# Fitting a nanobody to a DUF1330 protein

The target was a DUF1330 domain-containing protein from Hyphomicrobiales. The modelled binding site lay where a helix ran alongside several strands, and it offered a mix of hydrophobic and charged side chains.

Target sequence: MPALVIAEVRPRAAEKLGEYSAAAASTIAAFGGEFVHRGKFVEALSGSTTGHGLGIIRFPDLQAAKDWFMSPEYQAIAPLREEAADMSFRLYEVAG

Starting nanobody sequence: EVKLVESGGGLVQPGGSLRLSCAASGGKFSAASYGWYRQTPGKQRDLVADIDVFGLTDYGDSVKGRFTISRDNTKNTVYLQMNSLKPEDTAVYYCARGRGYGFYYDPDELDYWGQGTQVTVSS

Here is the predicted structure of the unmutated complex.
Amino acid sequence: MPALVIAEVRPRAAEKLGEYSAAAASTIAAFGGEFVHRGKFVEALSGSTTGHGLGIIRFPDLQAAKDWFMSPEYQAIAPLREEAADMSFRLYEVAG
Amino acid sequence: EVKLVESGGGLVQPGGSLRLSCAASGGKFSAASYGWYRQTPGKQRDLVADIDVFGLTDYGDSVKGRFTISRDNTKNTVYLQMNSLKPEDTAVYYCARGRGYGFYYDPDELDYWGQGTQVTVSS
Repeated sequence: MPALVIAEVRPRAAEKLGEYSAAAASTIAAFGGEFVHRGKFVEALSGSTTGHGLGIIRFPDLQAAKDWFMSPEYQAIAPLREEAADMSFRLYEVAG
Repeated sequence: EVKLVESGGGLVQPGGSLRLSCAASGGKFSAASYGWYRQTPGKQRDLVADIDVFGLTDYGDSVKGRFTISRDNTKNTVYLQMNSLKPEDTAVYYCARGRGYGFYYDPDELDYWGQGTQVTVSS
């Protein structure tokens, strides 16, 4: 069953976000991950929200997504991620 | 300083194909988003296609299914493959560089533009 990682992104430093994104892309690909959608926040239809940009990453399964996030390669760029943006990640399993 | 140079434009018959190239120099190519825009005289530039640092693409409705944007980070080049060309595709095509995500690639946030390359589709 495929997995989705939902990223919510509020940029702080655009150049660093570009650097983070480039570095993160290779780590995602190494675990079979692929960006499938991006979104611009428009408005909350209900409930409270932070109003961040949206990224959706598909992995082959839950284990691949977890292994990616915990990988030494991805964790090594976490300091750059923190400088670049406020990000949150949520992991979902989806029907194939 | 970033420079963008378009090439590959020209005259082609309806139904034909062209491949545009945008060579980028200066700055870090892999850390930026790129897009193709087109303009006819007297009109604003319209989004044709964009591609972000992850390779995620988006297209204008009138070109979806016919045009393909791609990037080669080893050659610092963005491409636009244009198939099934129509007279309505006649325009000057511009390459642009931005710092945003695909959907956040706002023309007002674009840092750099190329000089443009003419595409003419006529019988």

Nothing was measured in a lab: every structure and outcome here was computed. A script chose the edits and applied each pair to the running best, initially the starting nanobody. Residues are numbered sequentially along each chain, not by an antibody scheme.

## CDR2 and its neighbouring binding loops

When introduced into this binder, F54D/Y101E was predicted to impair binding. The edits replaced aromatic rings in CDR2 and CDR3 with acids, which are costly to bury away from water. Neither this design nor the start could be placed reliably on the target, so no particular contact could be blamed, and the start was kept.

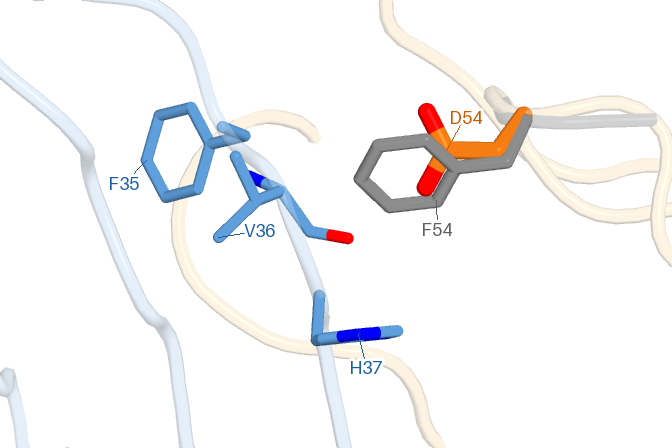
F54D near target Phe35, Val36 and His37, with the old binder laid onto the new pose, the old side chain gray, the new one orange and the target residues blue. These views use one predicted model apiece and draw its polar contacts as dashes; the text goes by what most predictions agree on, which may be fewer bonds.

The predicted affinity conferred by A31R/V53R trailed that of the running best. Two compact hydrophobic residues, in CDR1 and CDR2, became long, positively charged arginines. These may have been hard to accommodate, although the pose was too uncertain to show a clash.

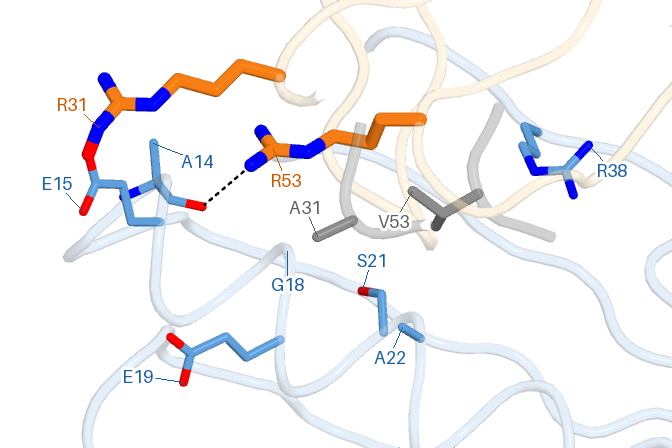
A31R/V53R with target residues including Glu15, Glu19, Ser21 and Arg38.

Against the target, the D52N/F54P variant was predicted to perform worse than the running best. CDR2 lost a negative charge and exchanged an aromatic ring for proline, which restricts the backbone. No dependable pose emerged to distinguish those effects.

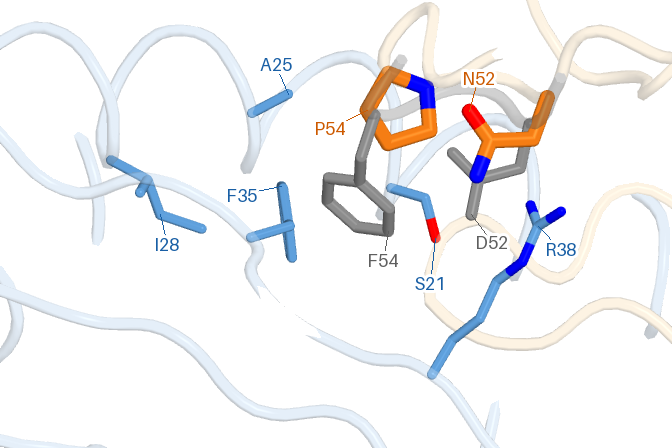
D52N/F54P with target Ser21, Ala25, Ile28, Phe35 and Arg38.

F54W/Y104W was flagged for a predicted loss of affinity. Both binder positions stayed aromatic but took on tryptophan's larger double ring. Extra hydrophobic surface was apparently not enough, and how the binder sat remained unclear.

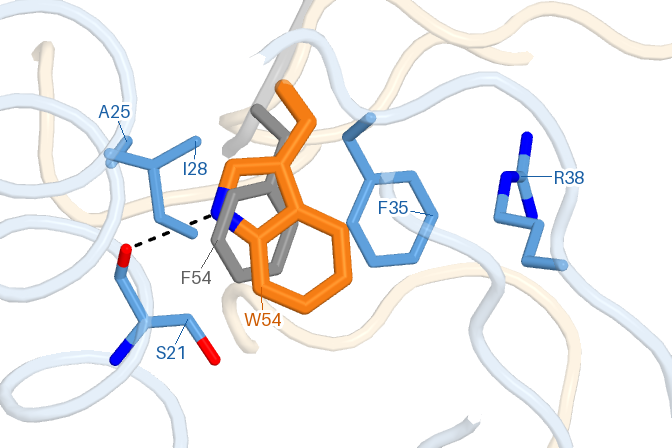
F54W alongside target Ser21, Ala25, Ile28, Phe35 and Arg38.

Introducing S30V/Y101M had essentially no effect on predicted binding. This design did settle into a readable pose, with binder Val30 grazing target Ala22 and binder Met101 resting against target Leu17. Methionine is a reasonable hydrophobic partner for leucine, but the pair brought no clear gain and was not carried forward.

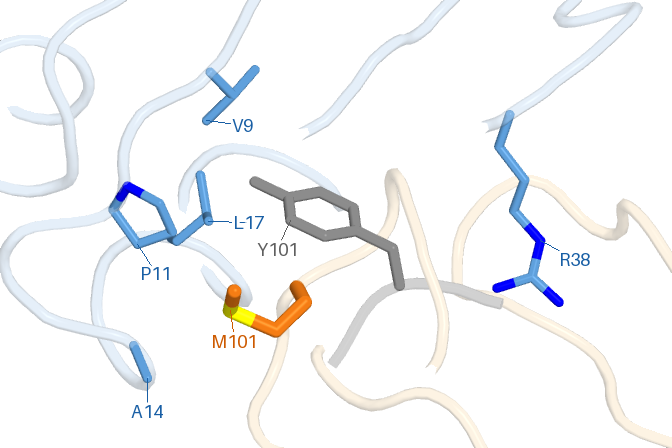
Y101M with target Val9, Pro11, Ala14, Leu17 and Arg38.

The computed affinity of D52N/F54A fell below that of the running best. Alanine removed the ring at binder position 54 without imposing proline's constraint, hinting that backbone restriction was not the whole problem earlier. Both designs also carried Asn52, however, and neither gave trustworthy contacts.

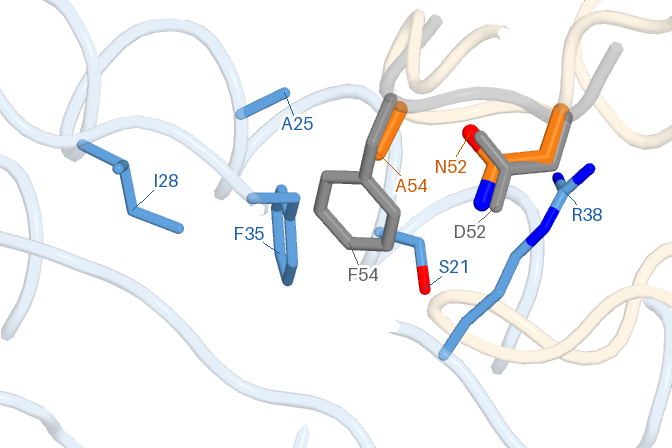
D52N/F54A shown with target Ser21, Ala25, Ile28, Phe35 and Arg38.

The F54L/Y104K variant fared worse against the target than the running best in the prediction. Leucine kept binder position 54 hydrophobic but lacked a flat aromatic face, while lysine put a positive charge in place of a CDR3 ring. With the pose unresolved, either change could have been responsible.

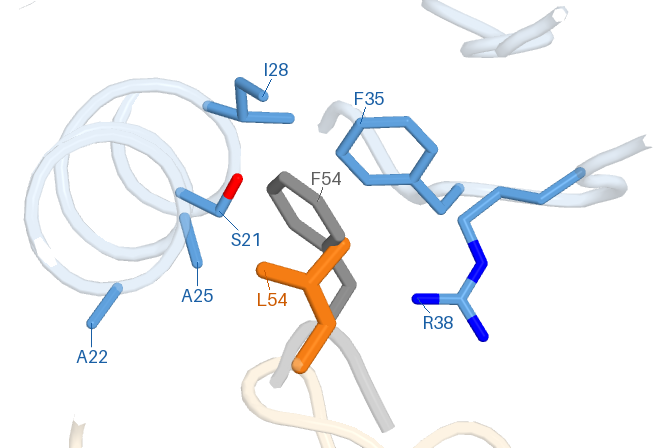
F54L with target residues including Ala25, Ile28 and Phe35.

## Binder position 53 and the flanking loops

The flag on V53K/Y104R was a predicted drop in affinity. The binder gained two flexible, positively charged side chains at the expense of a valine and a tyrosine. Repulsion from target Arg38 or Lys40 was conceivable, but there was no reliable placement to support that reading.

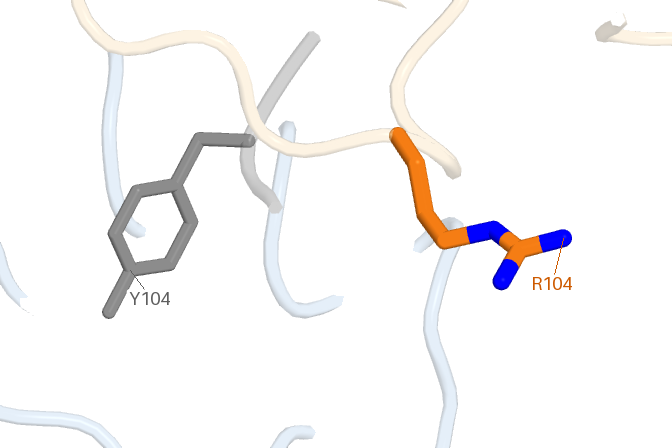
Y104R with the old binder laid onto the new pose and no target residue close enough to draw.

Placed in this binder, V53F/F54H was expected to weaken binding. CDR2 acquired a bulky ring at position 53 and a smaller, more polar one at 54. Moving phenylalanine one place along the loop seemed a poor substitute for the original arrangement, though the contacts could not be established.

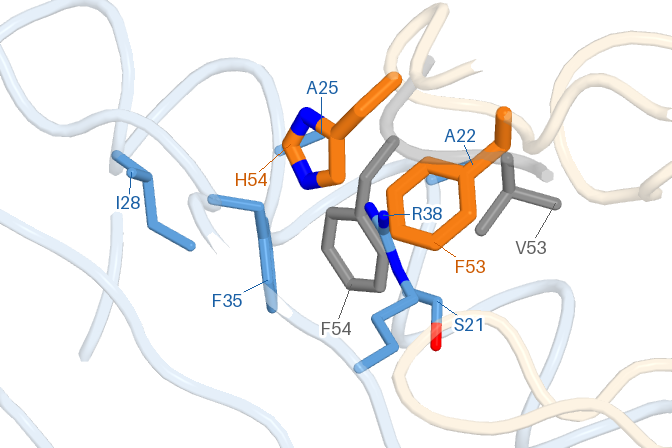
V53F/F54H with target residues including Ser21, Ala22, Ile28 and Phe35.

The modelled affinity conferred by S30M/Y104S roughly equalled that of the running best. Unlike the start, this design had a defined pose, in which binder Met30 brushed target Ala22 and binder Ser104 just reached target Arg38. Losing the ring at 104 was therefore tolerable, at least alongside Met30. The start remained the running best.

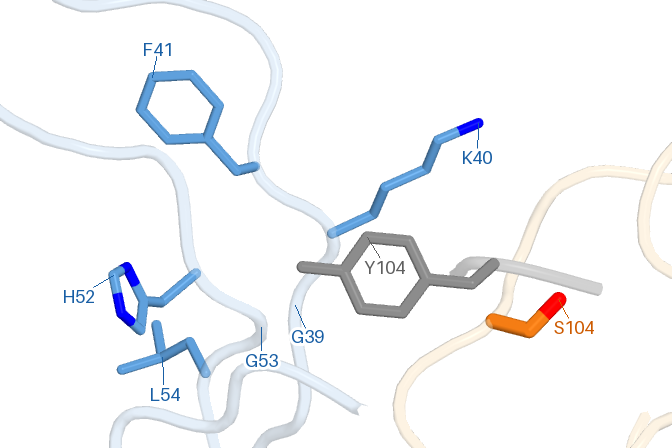
Y104S with target residues including Gly39, Lys40 and Phe41.

Against the target, V53L/F103R was computed to do worse than the running best. Leucine modestly lengthened binder position 53, while arginine replaced a hydrophobic CDR3 ring with a charge. The second edit was chemically more drastic, but the uncertain pose left the cause open.

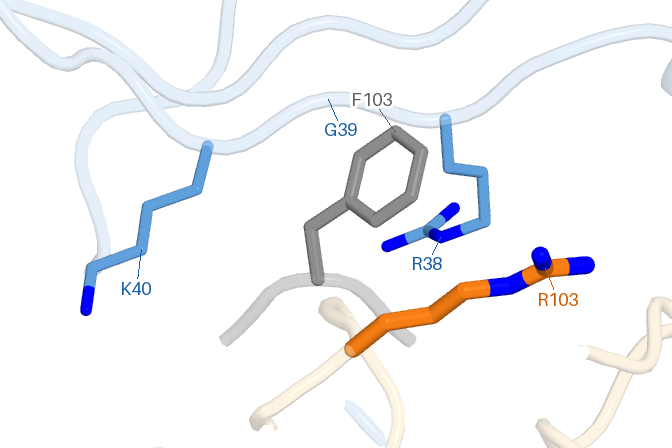
F103R with target Arg38, Gly39 and Lys40.

D52G/V53L drew a flag for lower predicted affinity. Glycine removed the side chain at binder position 52 and may have loosened CDR2. Leu53 had now appeared in two unfavorable designs, but never alone and never with interpretable contacts.

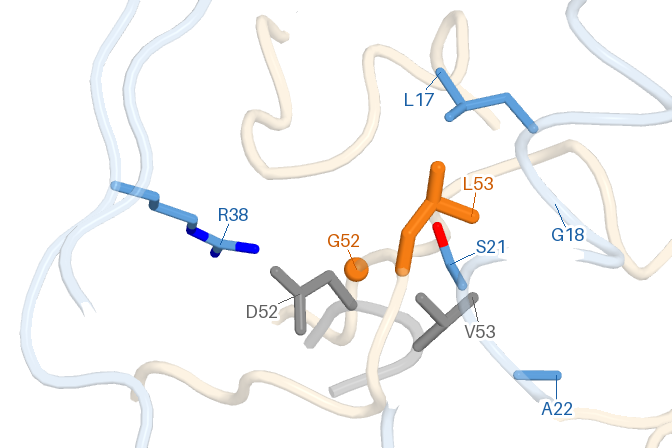
D52G/V53L with target Leu17, Gly18, Ser21, Ala22 and Arg38.

When built into the nanobody, A31K/G102E impaired predicted binding. Two very small residues became long and charged. Glycine permits backbone turns that other residues resist, so Glu102 may have distorted the binder's CDR3, but the modelled complex was too doubtful to tell.

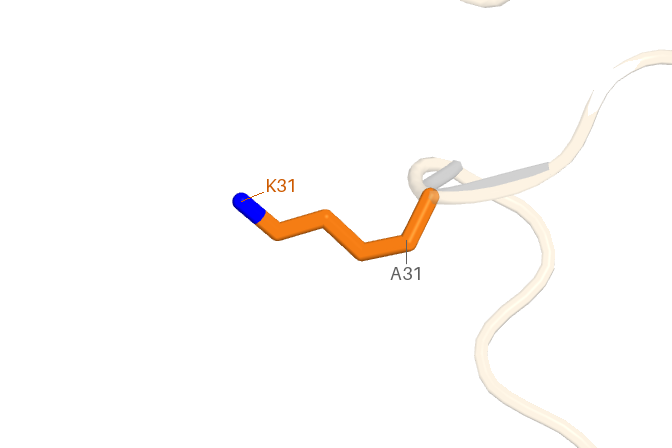
A31K with the old binder laid onto the new pose and no target residue near enough to be shown.

The affinity expected from D52E/V53A lagged behind that of the running best. The acid at binder position 52 grew by one carbon, and position 53 lost its branches. Once again there were no firm contacts to explain the result, and the starting sequence stayed in place.

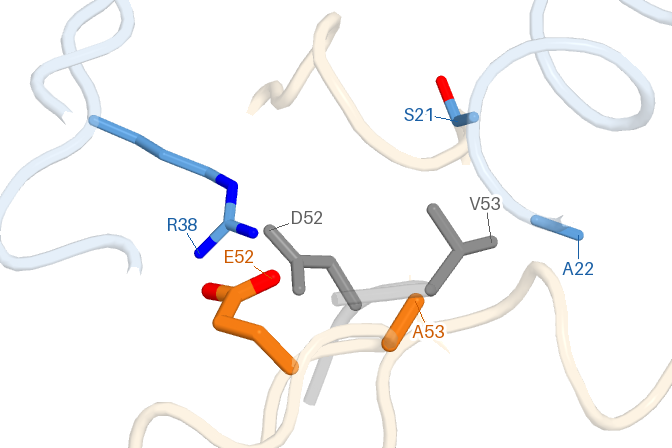
D52E/V53A with target Ser21, Ala22 and Arg38.

## The target's helix and strands

Against the target, the A31I/D52N variant was predicted to perform better than the running best. Where the start had no settled pose, binder Ile31 now packed against Gly18 and Glu19 on the target helix. Glycine leaves an open patch on a helix surface, which isoleucine could plausibly cover better than alanine.

Binder Asn52 made only glancing contact with target Phe35 and Arg38, and it had already appeared in two poorer designs. Those had also lost Phe54, so the contributions could not be separated. Both edits were carried forward.

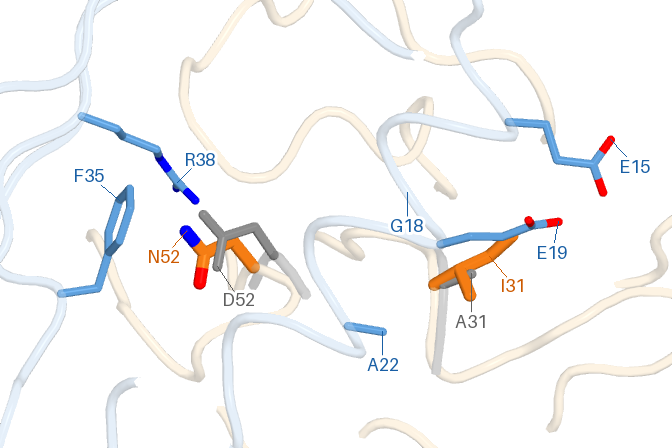
A31I/D52N with target residues including Gly18, Glu19, Phe35 and Arg38.

D58F/D106G was flagged for a predicted affinity loss against the new running best. Binder Asp106 had packed against target Lys40 and formed a salt bridge with it, whereas Gly106 held no consistent contact. Binder Phe58 only skimmed target Arg38, as Asp58 had done.

Elsewhere, binder Phe103 traded packing against target Met87 for Leu54, and binder Tyr104 lost its contact with target Gly53. Giving up a charge pair for little in return was a plausible explanation, although neither edit was tested alone. Both were discarded.

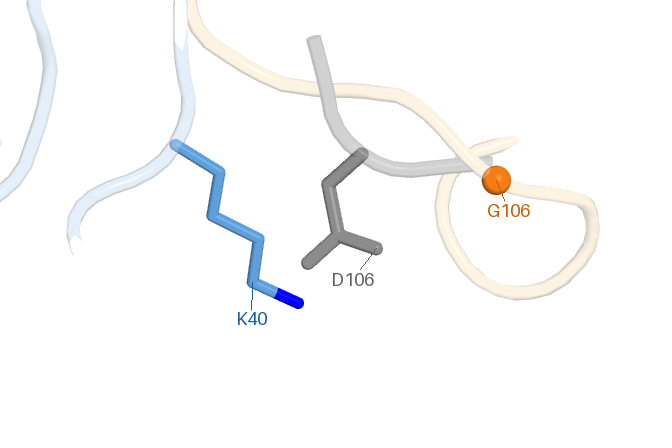
D106G with target Lys40.

## The CDR1 side of the interface

Adding S30E/A32Y to the binder improved its predicted binding. Binder Ala32 had made no lasting contact, but Tyr32 reached target Glu15, packing against it and forming a hydrogen bond. Tyrosine suits a glutamate because its ring can lie along the carbon chain while its hydroxyl donates to the carboxylate.

Binder Glu30 touched target Ala22 as lightly as Ser30 had. The contacts thus pointed toward the tyrosine without isolating its effect, and both edits entered the running best.

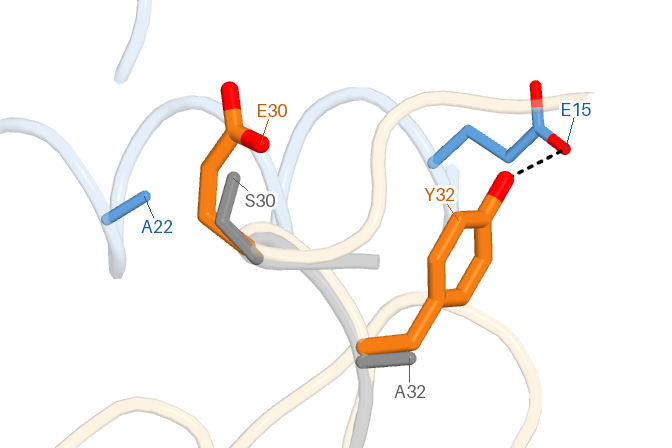
S30E/A32Y with target Glu15 and Ala22.

The predicted affinity conferred by E30R/S33D far exceeded that of the running best. Binder Ser33 had lacked a steady partner, whereas Asp33 formed a salt bridge with target Arg38. Binder Arg30 packed against target Ala22, which Glu30 had only grazed. CDR1 now engaged both the helix and a neighbouring strand.

CDR3 adjusted too. Binder Tyr101 gained packing against target Glu15 and Gly18 and a backbone hydrogen bond to Ser21, while leaving Pro11. Binder Gly100 lost its backbone-to-backbone hydrogen bond with target Gly18, and binder Phe103 lost contact with target Met87. The large gain may have reflected the salt bridge, the closer packing and this rearrangement together. Both edits were kept.

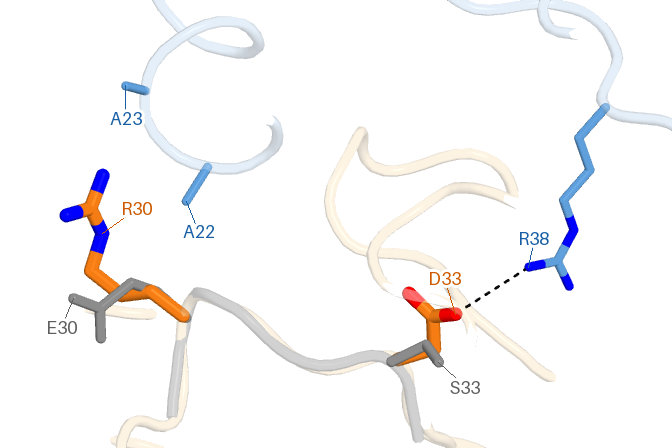
E30R/S33D with target Ala22, Ala23 and Arg38.

## The whole interface

The best design overall carried S30R/A31I/A32Y/S33D/D52N relative to the start. Its predicted binding was far better, and its interface was modelled with confidence.

Final nanobody sequence: EVKLVESGGGLVQPGGSLRLSCAASGGKFRIYDYGWYRQTPGKQRDLVADINVFGLTDYGDSVKGRFTISRDNTKNTVYLQMNSLKPEDTAVYYCARGRGYGFYYDPDELDYWGQGTQVTVSS

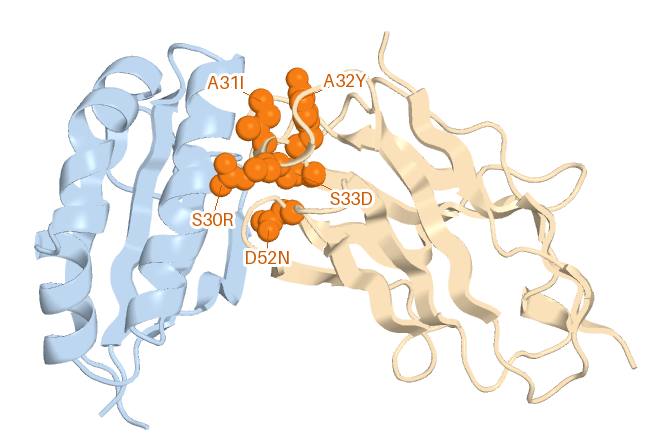
The whole final complex, with the target pale blue, the binder pale orange and the side chains that differ from the start as orange spheres.

Along the target helix, the predictions favored a CDR1 that combined packing with well-placed polar groups. Binder Arg30 lay against target Ala22, and the hydrophobic Ile31 covered target Glu15, Gly18 and Glu19. Binder Tyr32 hydrogen-bonded to target Glu15, while binder Lys28 formed a salt bridge with target Glu19. On the strand side the favored partners were acids, with binder Asp33 and Asp50 both pairing with target Arg38.

The predictions also favored keeping the original hydrophobic residues. In CDR2, the compact Val53 sat on target Ser21 and Ala22, and Leu56 lay along target Phe35 through Arg38. Binder Phe54 spanned helix and strand, contacting target Ser21, Ala25, Ile28 and Phe35. CDR3 supplied further rings: Tyr101 on the target helix, Phe103 on target Val9, Leu17 and Phe35, Tyr104 on target Arg38 through Lys40, and Tyr105 on target Pro11 and Ala14.

Because edits always came in pairs, the warnings are tentative. Every design that replaced binder Val53 or Phe54 was predicted to be worse, as were those that removed Asp106 or put a charge at 31 or anywhere from 101 to 104. Uncharged Met101 and Ser104 were tolerated. Overall, the predictions favored preserving the hydrophobic faces of CDR2 and CDR3 while giving CDR1 a hydrophobic side chain at 31, an aromatic hydrogen-bond donor at 32, and arginine at 30 together with a short acid at 33.